# Substitutions in a minibinder against an mRNA interferase

The target is an mRNA interferase from an unclassified Brachybacterium.

Target sequence, possibly a single domain: MIRGSVWWIDFGDPFGSEPGYRRPGVVVSSDRFNASRISTLHIVPLTTSLGWSAAPGNVEIARGTAELPRDCVANVSQTHVVDRRRLDQRIGDLPMEIMSRIDAGLRLVFDL

Starting binder sequence: GEKVELSLKIKEPFSEEQKKEIIKMANDLKKKLKEKGYDYEVDIKEPSSKNILIDISNSSNEEPSEEADKIIIELVKKLMAKGIIVIPPIGEWR

Predicted complex (target, then binder):
């Protein structure tokens, strides 16, 4: 799994406020981390709730980008650790310009 | 029912005046939602001196509403304009 790749993530039934059901996510853990023996990845979930593009660090992504089927928002403050087996189907790869904005959002949210 | 949790964070402890203002803004949100036909419960929690949670929920059967989301996002924008970091909910995929 490559940093910047977009996948359908299968969360199953929701637990509390955690994401549930099937939704896309962007792999944001490094390629070296992803190539390791660790069973988990770090992902930024996507949402079709477009108003959340107004939240600090979030990035709006147009339909068709990375072959995404809907206009959506990368919700960077909701970065999650998931088991690799939850990555169901690859959708595509985000262009570097969008990944640069996600990187900036991650730096903002994590104060890096 | 729809459930939205906003996490408000700030570097210094919230002052009593800031808390009163946040409560007023949350009540104004509840009124605006009700005017549009959404009878939401709004609850405020303070897990620490630097973190306030605003829980906005409809206990009924409803799917998320785009109109209600837009109204809630107006609150988020007002809070951010005051220098408060607002962590939104994860959102839906439809």
């Amino acid at each position: 799994m490559i940093r910047g790749s977009v996948w359908w993530i299968d969360f199953g039934d929701p637990f509390g406020s955690e994401p549930g059901y099937r939704r896309p996510g962007v792999v944001v853990s490094s390629d070296r981390f992803n190539a390791s023996r660790i069973s988990t990845l770090h992902i930024v979930p996507l949402t079709t709730s477009l108003g959340w593009s107004a939240a600090p660090g979030n990035v709006e992504i147009a339909r068709g980008t990375a072959e995404l089927p809907r206009d959506c928002v990368a919700n960077v403050s909701q970065t999650h650790v998931v088991d690799r087996r939850r990555l169901d189907q690859r959708i595509g790869d985000l262009p570097m310009e969008i990944m640069s904005r996600i990187d900036a959002g991650l730096r903002l949210v994590f104060d890096l | 029912g729809e459930k939205v949790e906003l996490s408000l964070k700030i570097k210094e402890p919230f002052s009593e005046e800031q808390k009163k203002e946040i409560i007023k803004m949350a009540n104004d949100l509840k009124k605006k939602l009700k005017e549009k036909g959404y009878d939401y419960e709004v609850d405020i929690k303070e897990p620490s001196s630097k973190n306030i949670l605003i829980d906005i929920s409809n206990s009924s059967n409803e799917e998320p509403s785009e109109e209600a989301d837009k109204i809630i996002i107006e609150l988020v924008k007002k809070l951010m304009a005051k220098g408060i970091i607002v962590i939104p909910p994860i959102g839906e995929w439809r």

All structures and binding outcomes here are computed predictions, and none has been tested by experiment.

## Round 1: N58->D + D69->E

Binder N58 lies in a loop and D69 in helix 2, and neither keeps steady contact with the target. Is there any binding benefit from N58->D + D69->E?

Result: Yes, a predicted benefit over the starting design. This variant becomes the baseline, the best design so far, on which further substitutions are made. Binder E69 hydrogen bonds to target S49, D58 makes no lasting contact, and binder L6 loses touch with target W52. Glutamate's extra carbon may supply the reach to S49, but the two substitutions cannot be credited separately.

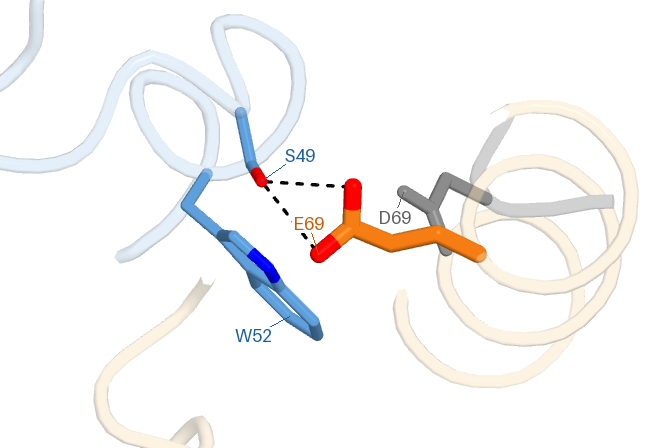
Binder D69->E beside target S49 and W52, with the old side chain in gray, the new one in orange and target residues in blue. Only one of the repeated predictions is pictured each time, with dashes for its possible hydrogen bonds; the text goes by what most predictions agree on, which may be fewer bonds.

## Round 2: W93->M

Binder W93, in the C-terminal loop, nestles among target W8, R23, P24, L46, T47, T48, P69, R70 and C72. Does W93->M improve binding, or is it a liability?

Result: It is a large predicted liability, so the baseline stays. The variant cannot be placed reliably on the target. Methionine is hydrophobic too, but its slim, flexible chain probably cannot replace the broad surface of tryptophan's rings.

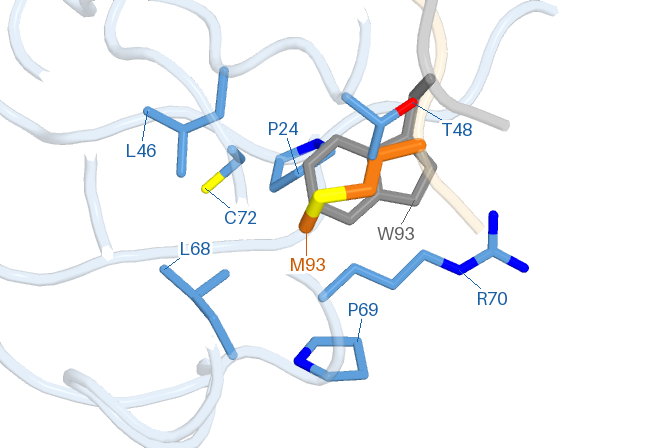
Binder W93->M with target residues including P24, L46, T48 and C72.

## Round 3: W93->E

The same binder tryptophan, whose target neighbors include P24, L46 and the arginines R23 and R70, now becomes an acid. Does W93->E leave binding unchanged?

Result: No, predicted binding falls sharply, and W93 stays. No dependable bound arrangement emerges. A likely reason is that glutamate gives up the ring's packing and is costly to remove from water, even with arginines nearby.

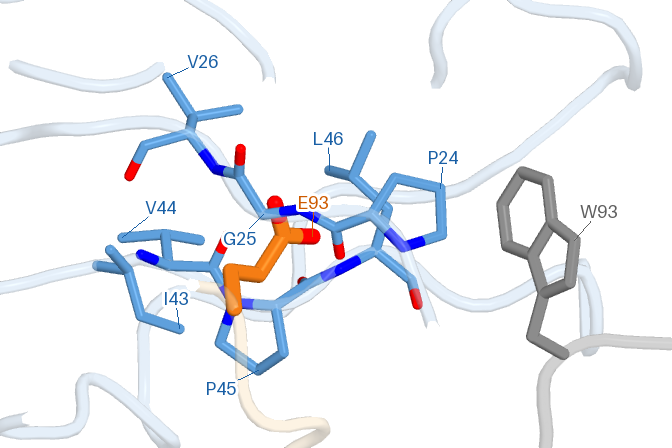
Binder W93->E, laid onto the baseline's pose, with target residues including P24, P45 and L46.

## Round 4: G91->Q

Binder G91, in the same loop, hydrogen bonds through its backbone to target R23. What does G91->Q do to affinity for the target?

Result: It greatly lowers predicted affinity, and the baseline keeps G91. The binder's position on the target becomes uncertain. Glycine takes little room and allows backbone angles that other residues resist, and either property may matter here.

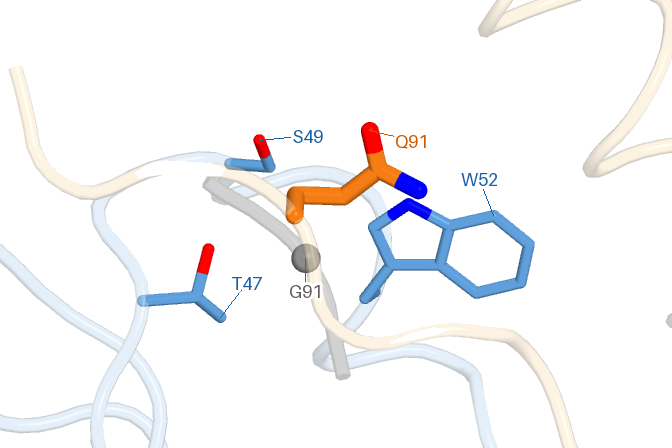
Binder G91->Q with target T47, S49 and W52.

## Round 5: G91->A

Alanine adds a methyl group to binder G91, whose only contact is that backbone bond to target R23. Is binding up, down, or flat after G91->A?

Result: Down in the prediction, so G91 stays. A91 keeps the bond and touches target T47, but its neighbors pay. Binder I90 loses its packing against target P45 and its backbone bond to N75, while binder E92 loses a backbone bond to target T48. Even a methyl seems to shift the loop, which fits the heavier penalty for the larger glutamine.

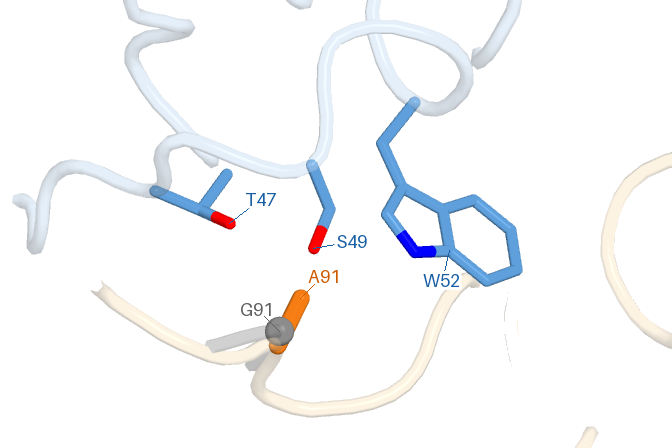
Binder G91->A with target T47, S49 and W52.

## Round 6: E92->Y

Binder loop residue E92 holds target T47 and T48 through backbone hydrogen bonds. Does E92->Y bring any binding benefit?

Result: Yes, a predicted benefit, and Y92 joins the baseline. Its backbone keeps those bonds and also bonds to target S49. The tyrosine ring has no steady partner, so the contacts explain the gain only in part. The substitution may help the backbone settle against this stretch of the target.

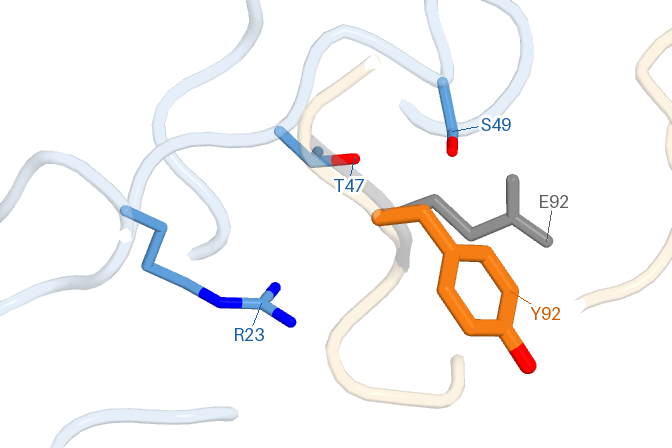
Binder E92->Y with target R23, T47 and S49.

## Round 7: E69->F + I73->P

In the baseline's helix 2, E69 hydrogen bonds to target S49 and W52, and I73 rests against target G51 and W52. Does E69->F + I73->P improve binding, or is it a liability?

Result: It is a severe predicted liability, and neither substitution is kept. Binder F69 finds no steady partner, and P73 touches only target G51. Other contacts shift, with binder V4 and L6 now meeting target W52. Phenylalanine cannot make glutamate's hydrogen bonds, and proline tends to disrupt helices, so either or both could be responsible.

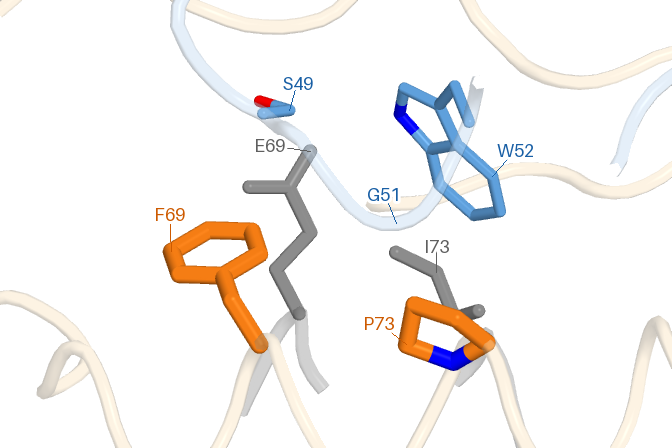
Binder E69->F + I73->P with target S49, G51 and W52.

## Round 8: W93->M

Binder W93 now follows Y92 and still fills the pocket that includes target W8, P24, L46 and C72. In this setting, does W93->M leave binding unchanged?

Result: No, modeled binding goes down, and the baseline stands. M93 reaches target R23, P24, T47 and T48 but misses W8, L46, P69, R70 and C72. Binder Y92 gains a bond to the backbone of target S49, apparently too little to offset a partly empty pocket.

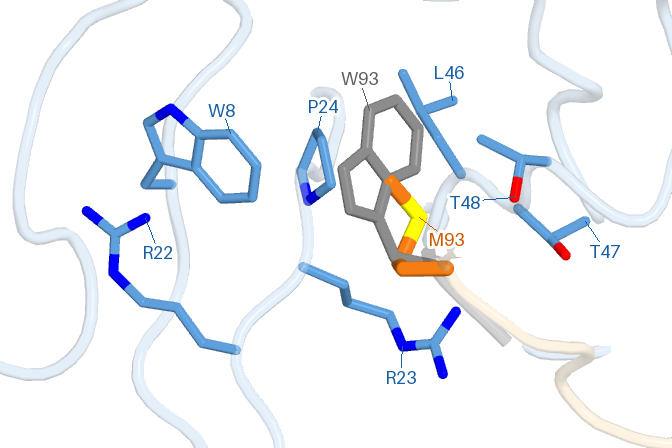
Binder W93->M with target residues including W8, R23, P24 and L46.

## Round 9: I90->D

Binder loop residue I90 lies against target R23, P45 and Q78, and its backbone bonds to target N75. What does I90->D do to affinity?

Result: It lowers predicted affinity, so I90 stays. D90 keeps the N75 bond, forms a salt bridge with target R23, bonds backbone to backbone with S17, and touches E18 and P19. However, it leaves target P45 and Q78. Isoleucine's nonpolar packing seems to be worth more than these polar contacts, which must compete with water.

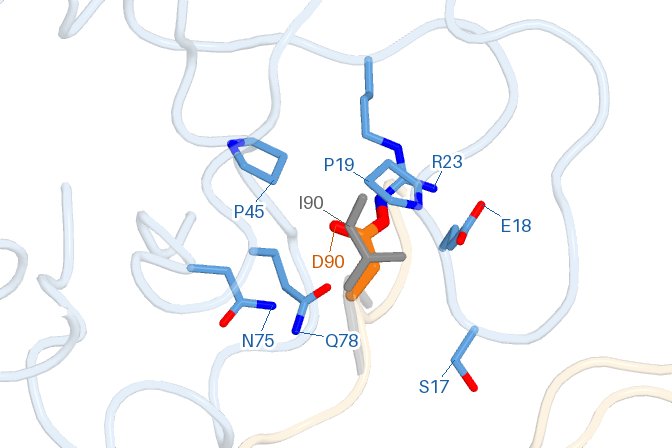
Binder I90->D with target residues including S17, R23, P45 and Q78.

## Round 10: I85->W

Binder I85, on strand 4, has no lasting contact with the target. Is binding up, down, or flat after I85->W?

Result: Up in the prediction, and W85 enters the baseline. It presses against target P56 and the helical residues L108 and V109, although binder R94 loses a hydrogen bond to target S49. The larger side chain probably spans a gap to a hydrophobic patch beyond isoleucine's reach.

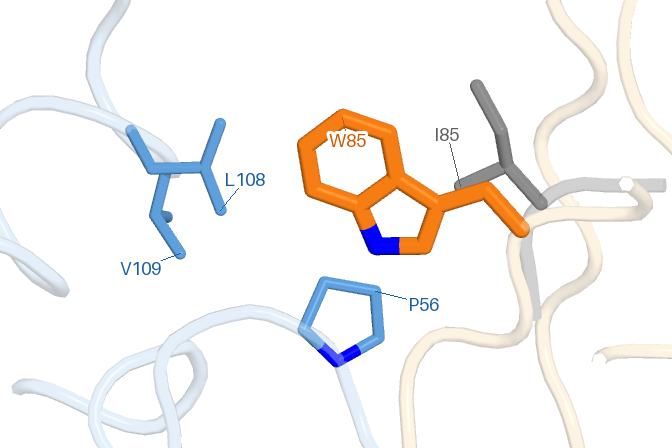
Binder I85->W with target P56, L108 and V109.

## Round 11: K77->E + I90->Q

Binder K77, in helix 2, leans on target G51 and A54, while binder I90 sits against target R23, P45 and Q78. Is there any binding benefit from K77->E + I90->Q?

Result: None. The pair is a large predicted liability and is dropped. E77 only grazes target A54. Q90 touches target E18 and P19 and hydrogen bonds to G20, R23 and N75, but gives up P45 and Q78. This echoes the move made by aspartate at binder position 90, though the charge reversal at 77 may share the blame.

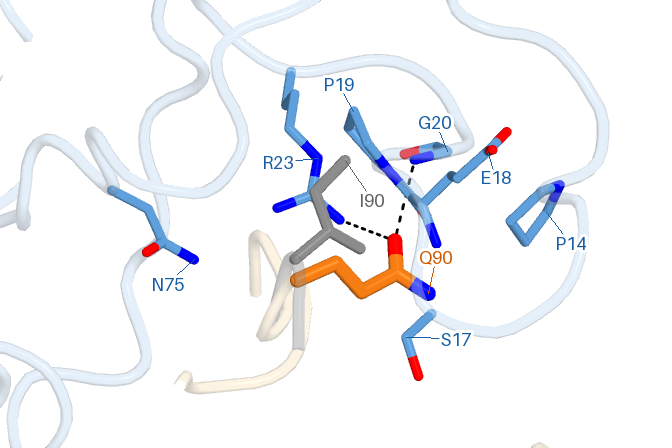
Binder I90->Q with target residues including E18, P19, G20 and R23.

## Round 12: W85->M

On strand 4, binder W85 covers target P56, L108 and V109. Does W85->M improve binding, or is it a liability?

Result: It is a predicted liability, and W85 remains. Like isoleucine before it, methionine makes no steady contact here. Hydrophobic character alone seems insufficient, and the patch probably calls for the size and flat face of the rings.

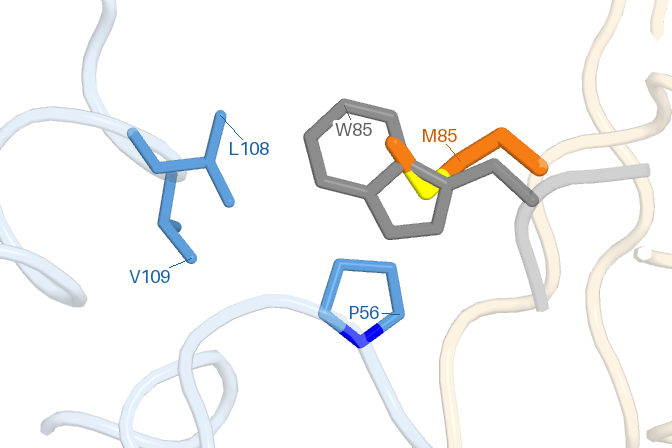
Binder W85->M with target P56, L108 and V109.

## Round 13: W93->M

The baseline now has W85 on a separate patch, while its W93 retains all its target neighbors, including W8, L46 and C72. Does W93->M leave binding unchanged here?

Result: No, predicted binding drops steeply, and W93 is retained. M93 again meets only target R23, P24, T47 and T48, while binder M80 picks up target P56. Packing elsewhere apparently cannot make up for underfilling this pocket.

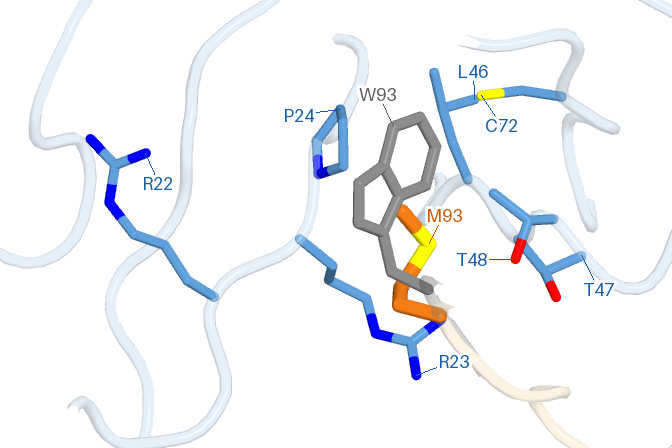
Binder W93->M with target residues including R23, P24, T47 and T48.

## Round 14: P89->K

Binder P89, in the C-terminal loop, rests on target W52 and bonds through its backbone to target N75. What does P89->K do to affinity for the target?

Result: It lowers predicted affinity greatly, so P89 stays. K89 loses both contacts and makes a backbone bond to target Q78 instead. Among other shifts, binder P88 moves its backbone bond from target Q78 to S77, and binder I90 leaves target P45. Proline's rigid ring probably both packs and holds the loop in register.

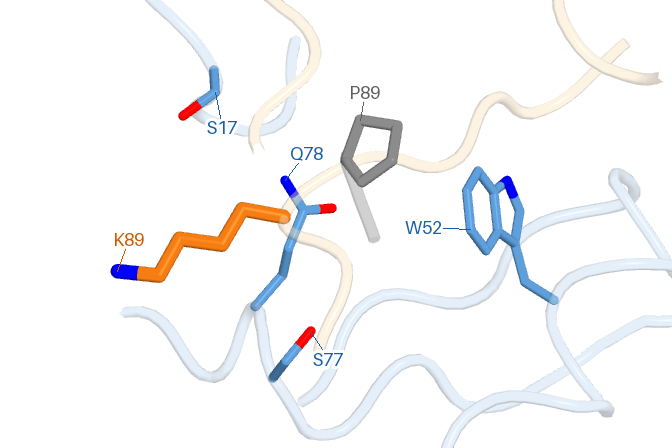
Binder P89->K with target S17, W52, S77 and Q78.

## Round 15: V76->A

Binder V76, in helix 2, touches target W52. Is binding up, down, or flat after V76->A?

Result: Up in the prediction, and A76 is carried into the baseline. It still touches target W52, so the contacts do not explain the gain. Alanine suits a helix better than branched valine does, and it may also leave the target's ring more room.

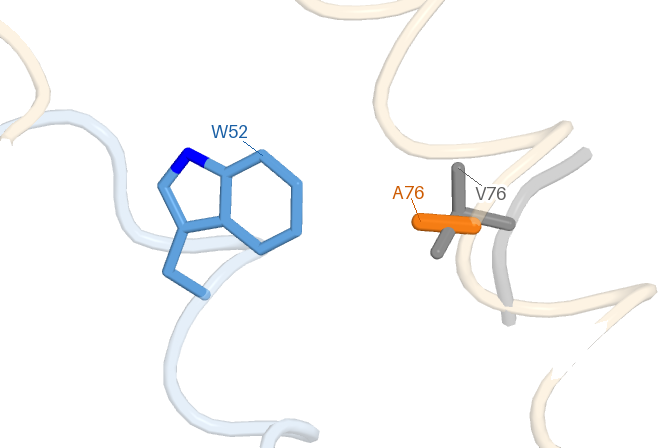
Binder V76->A with target W52.

## Round 16: M80->I

One turn farther along helix 2, binder M80 lies over target A54 and A55. Does M80->I offer any binding benefit?

Result: No clear benefit or harm is predicted, and the baseline keeps M80. I80 holds on to target A54 but not A55, suggesting that this position tolerates some variation in hydrophobic shape.

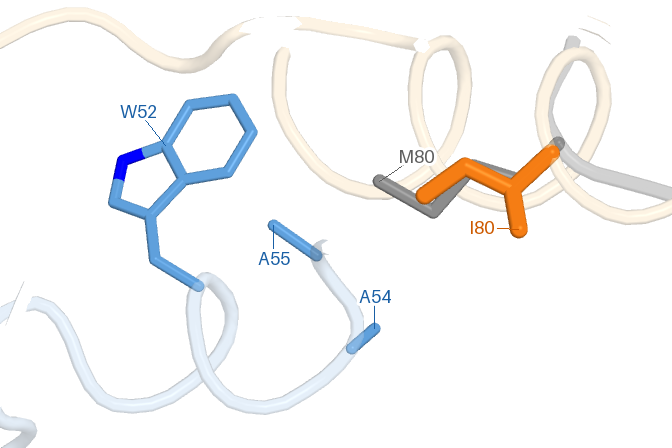
Binder M80->I with target W52, A54 and A55.

## Round 17: G91->F + W93->M

Binder G91 bonds through its backbone to target R23, and binder W93 occupies the pocket around target P24 and L46. This pair adds an aromatic side chain at one position and removes one at the other. Does G91->F + W93->M improve binding, or is it a liability?

Result: It is a major predicted liability, and the baseline is unchanged. No trustworthy placement on the target emerges. Earlier rounds suggest crowding at binder position 91 and lost packing at 93, though their shares cannot be separated.

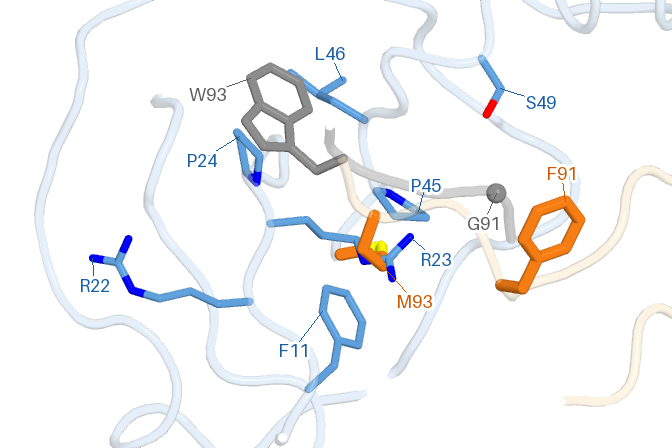
Binder G91->F + W93->M, laid onto the baseline's pose, with target residues including R23, P24, L46 and S49.

## Round 18: P89->K

With A76 in the baseline, binder P89 still contacts target W52 and bonds through its backbone to target N75. Does P89->K leave binding unchanged?

Result: No, modeled binding falls a long way, and the substitution is discarded. K89 merely brushes target S17 and Q78. Binder P88 again trades target Q78 for S77, and binder I90 loses its packing against target R23 and P45. New hydrogen bonds from binder E69 to target W52 and from binder R94 to target S49 seem unable to compensate for the disturbed loop.

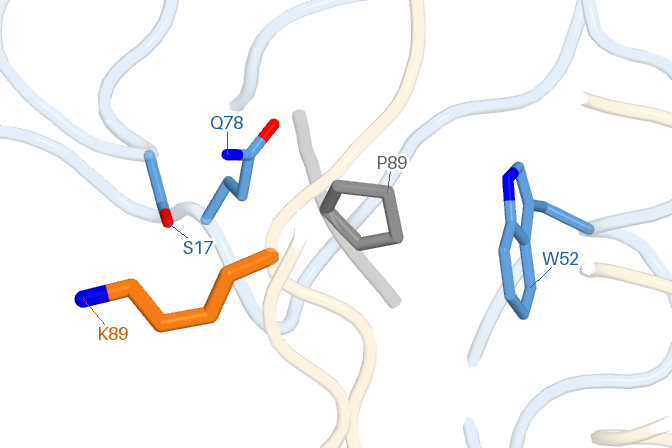
Binder P89->K with target S17, W52 and Q78.

## The resulting design

The best design is the baseline from round 15, carrying N58->D + D69->E + V76->A + I85->W + E92->Y. It is predicted to bind far better than the starting design, and its interface is modeled with confidence.

Final binder sequence: GEKVELSLKIKEPFSEEQKKEIIKMANDLKKKLKEKGYDYEVDIKEPSSKNILIDISDSSNEEPSEEAEKIIIELAKKLMAKGIWVIPPIGYWR

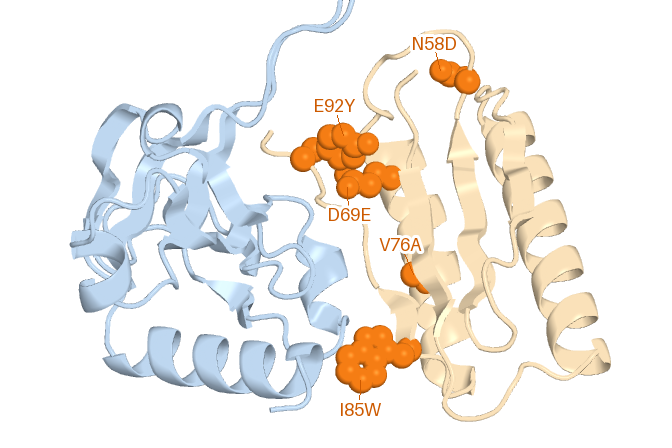
The whole final complex, with the target in pale blue, the binder in pale orange and the side chains that differ from the start as orange spheres.

## What this target wants from a binder

The predictions favor an interface carried by binder loop positions 88 to 94, whose backbone bonds to target R23, T47, T48, S49, N75 and Q78. Within that loop they favor rigid proline at 89, nonpolar isoleucine at 90, glycine at 91, and tryptophan at 93 to fill the pocket around target P24 and L46. Tyrosine is preferred to glutamate at 92.

Outside the loop, they favor tryptophan at binder position 85, reaching target P56, L108 and V109. Binder helix 2 meets target W52 with I73 and a small alanine at 76, and accepts methionine or isoleucine at 80. Binder E69 reaches target S49, though its predicted benefit is seen only together with N58->D.

The predictions argue against shrinking either binder tryptophan, adding a side chain at 91, replacing proline 89 with lysine, or trading packing at 90 for polar contacts. Phenylalanine at 69, proline at 73 and glutamate at 77 also merit caution, although each appears only as part of a pair.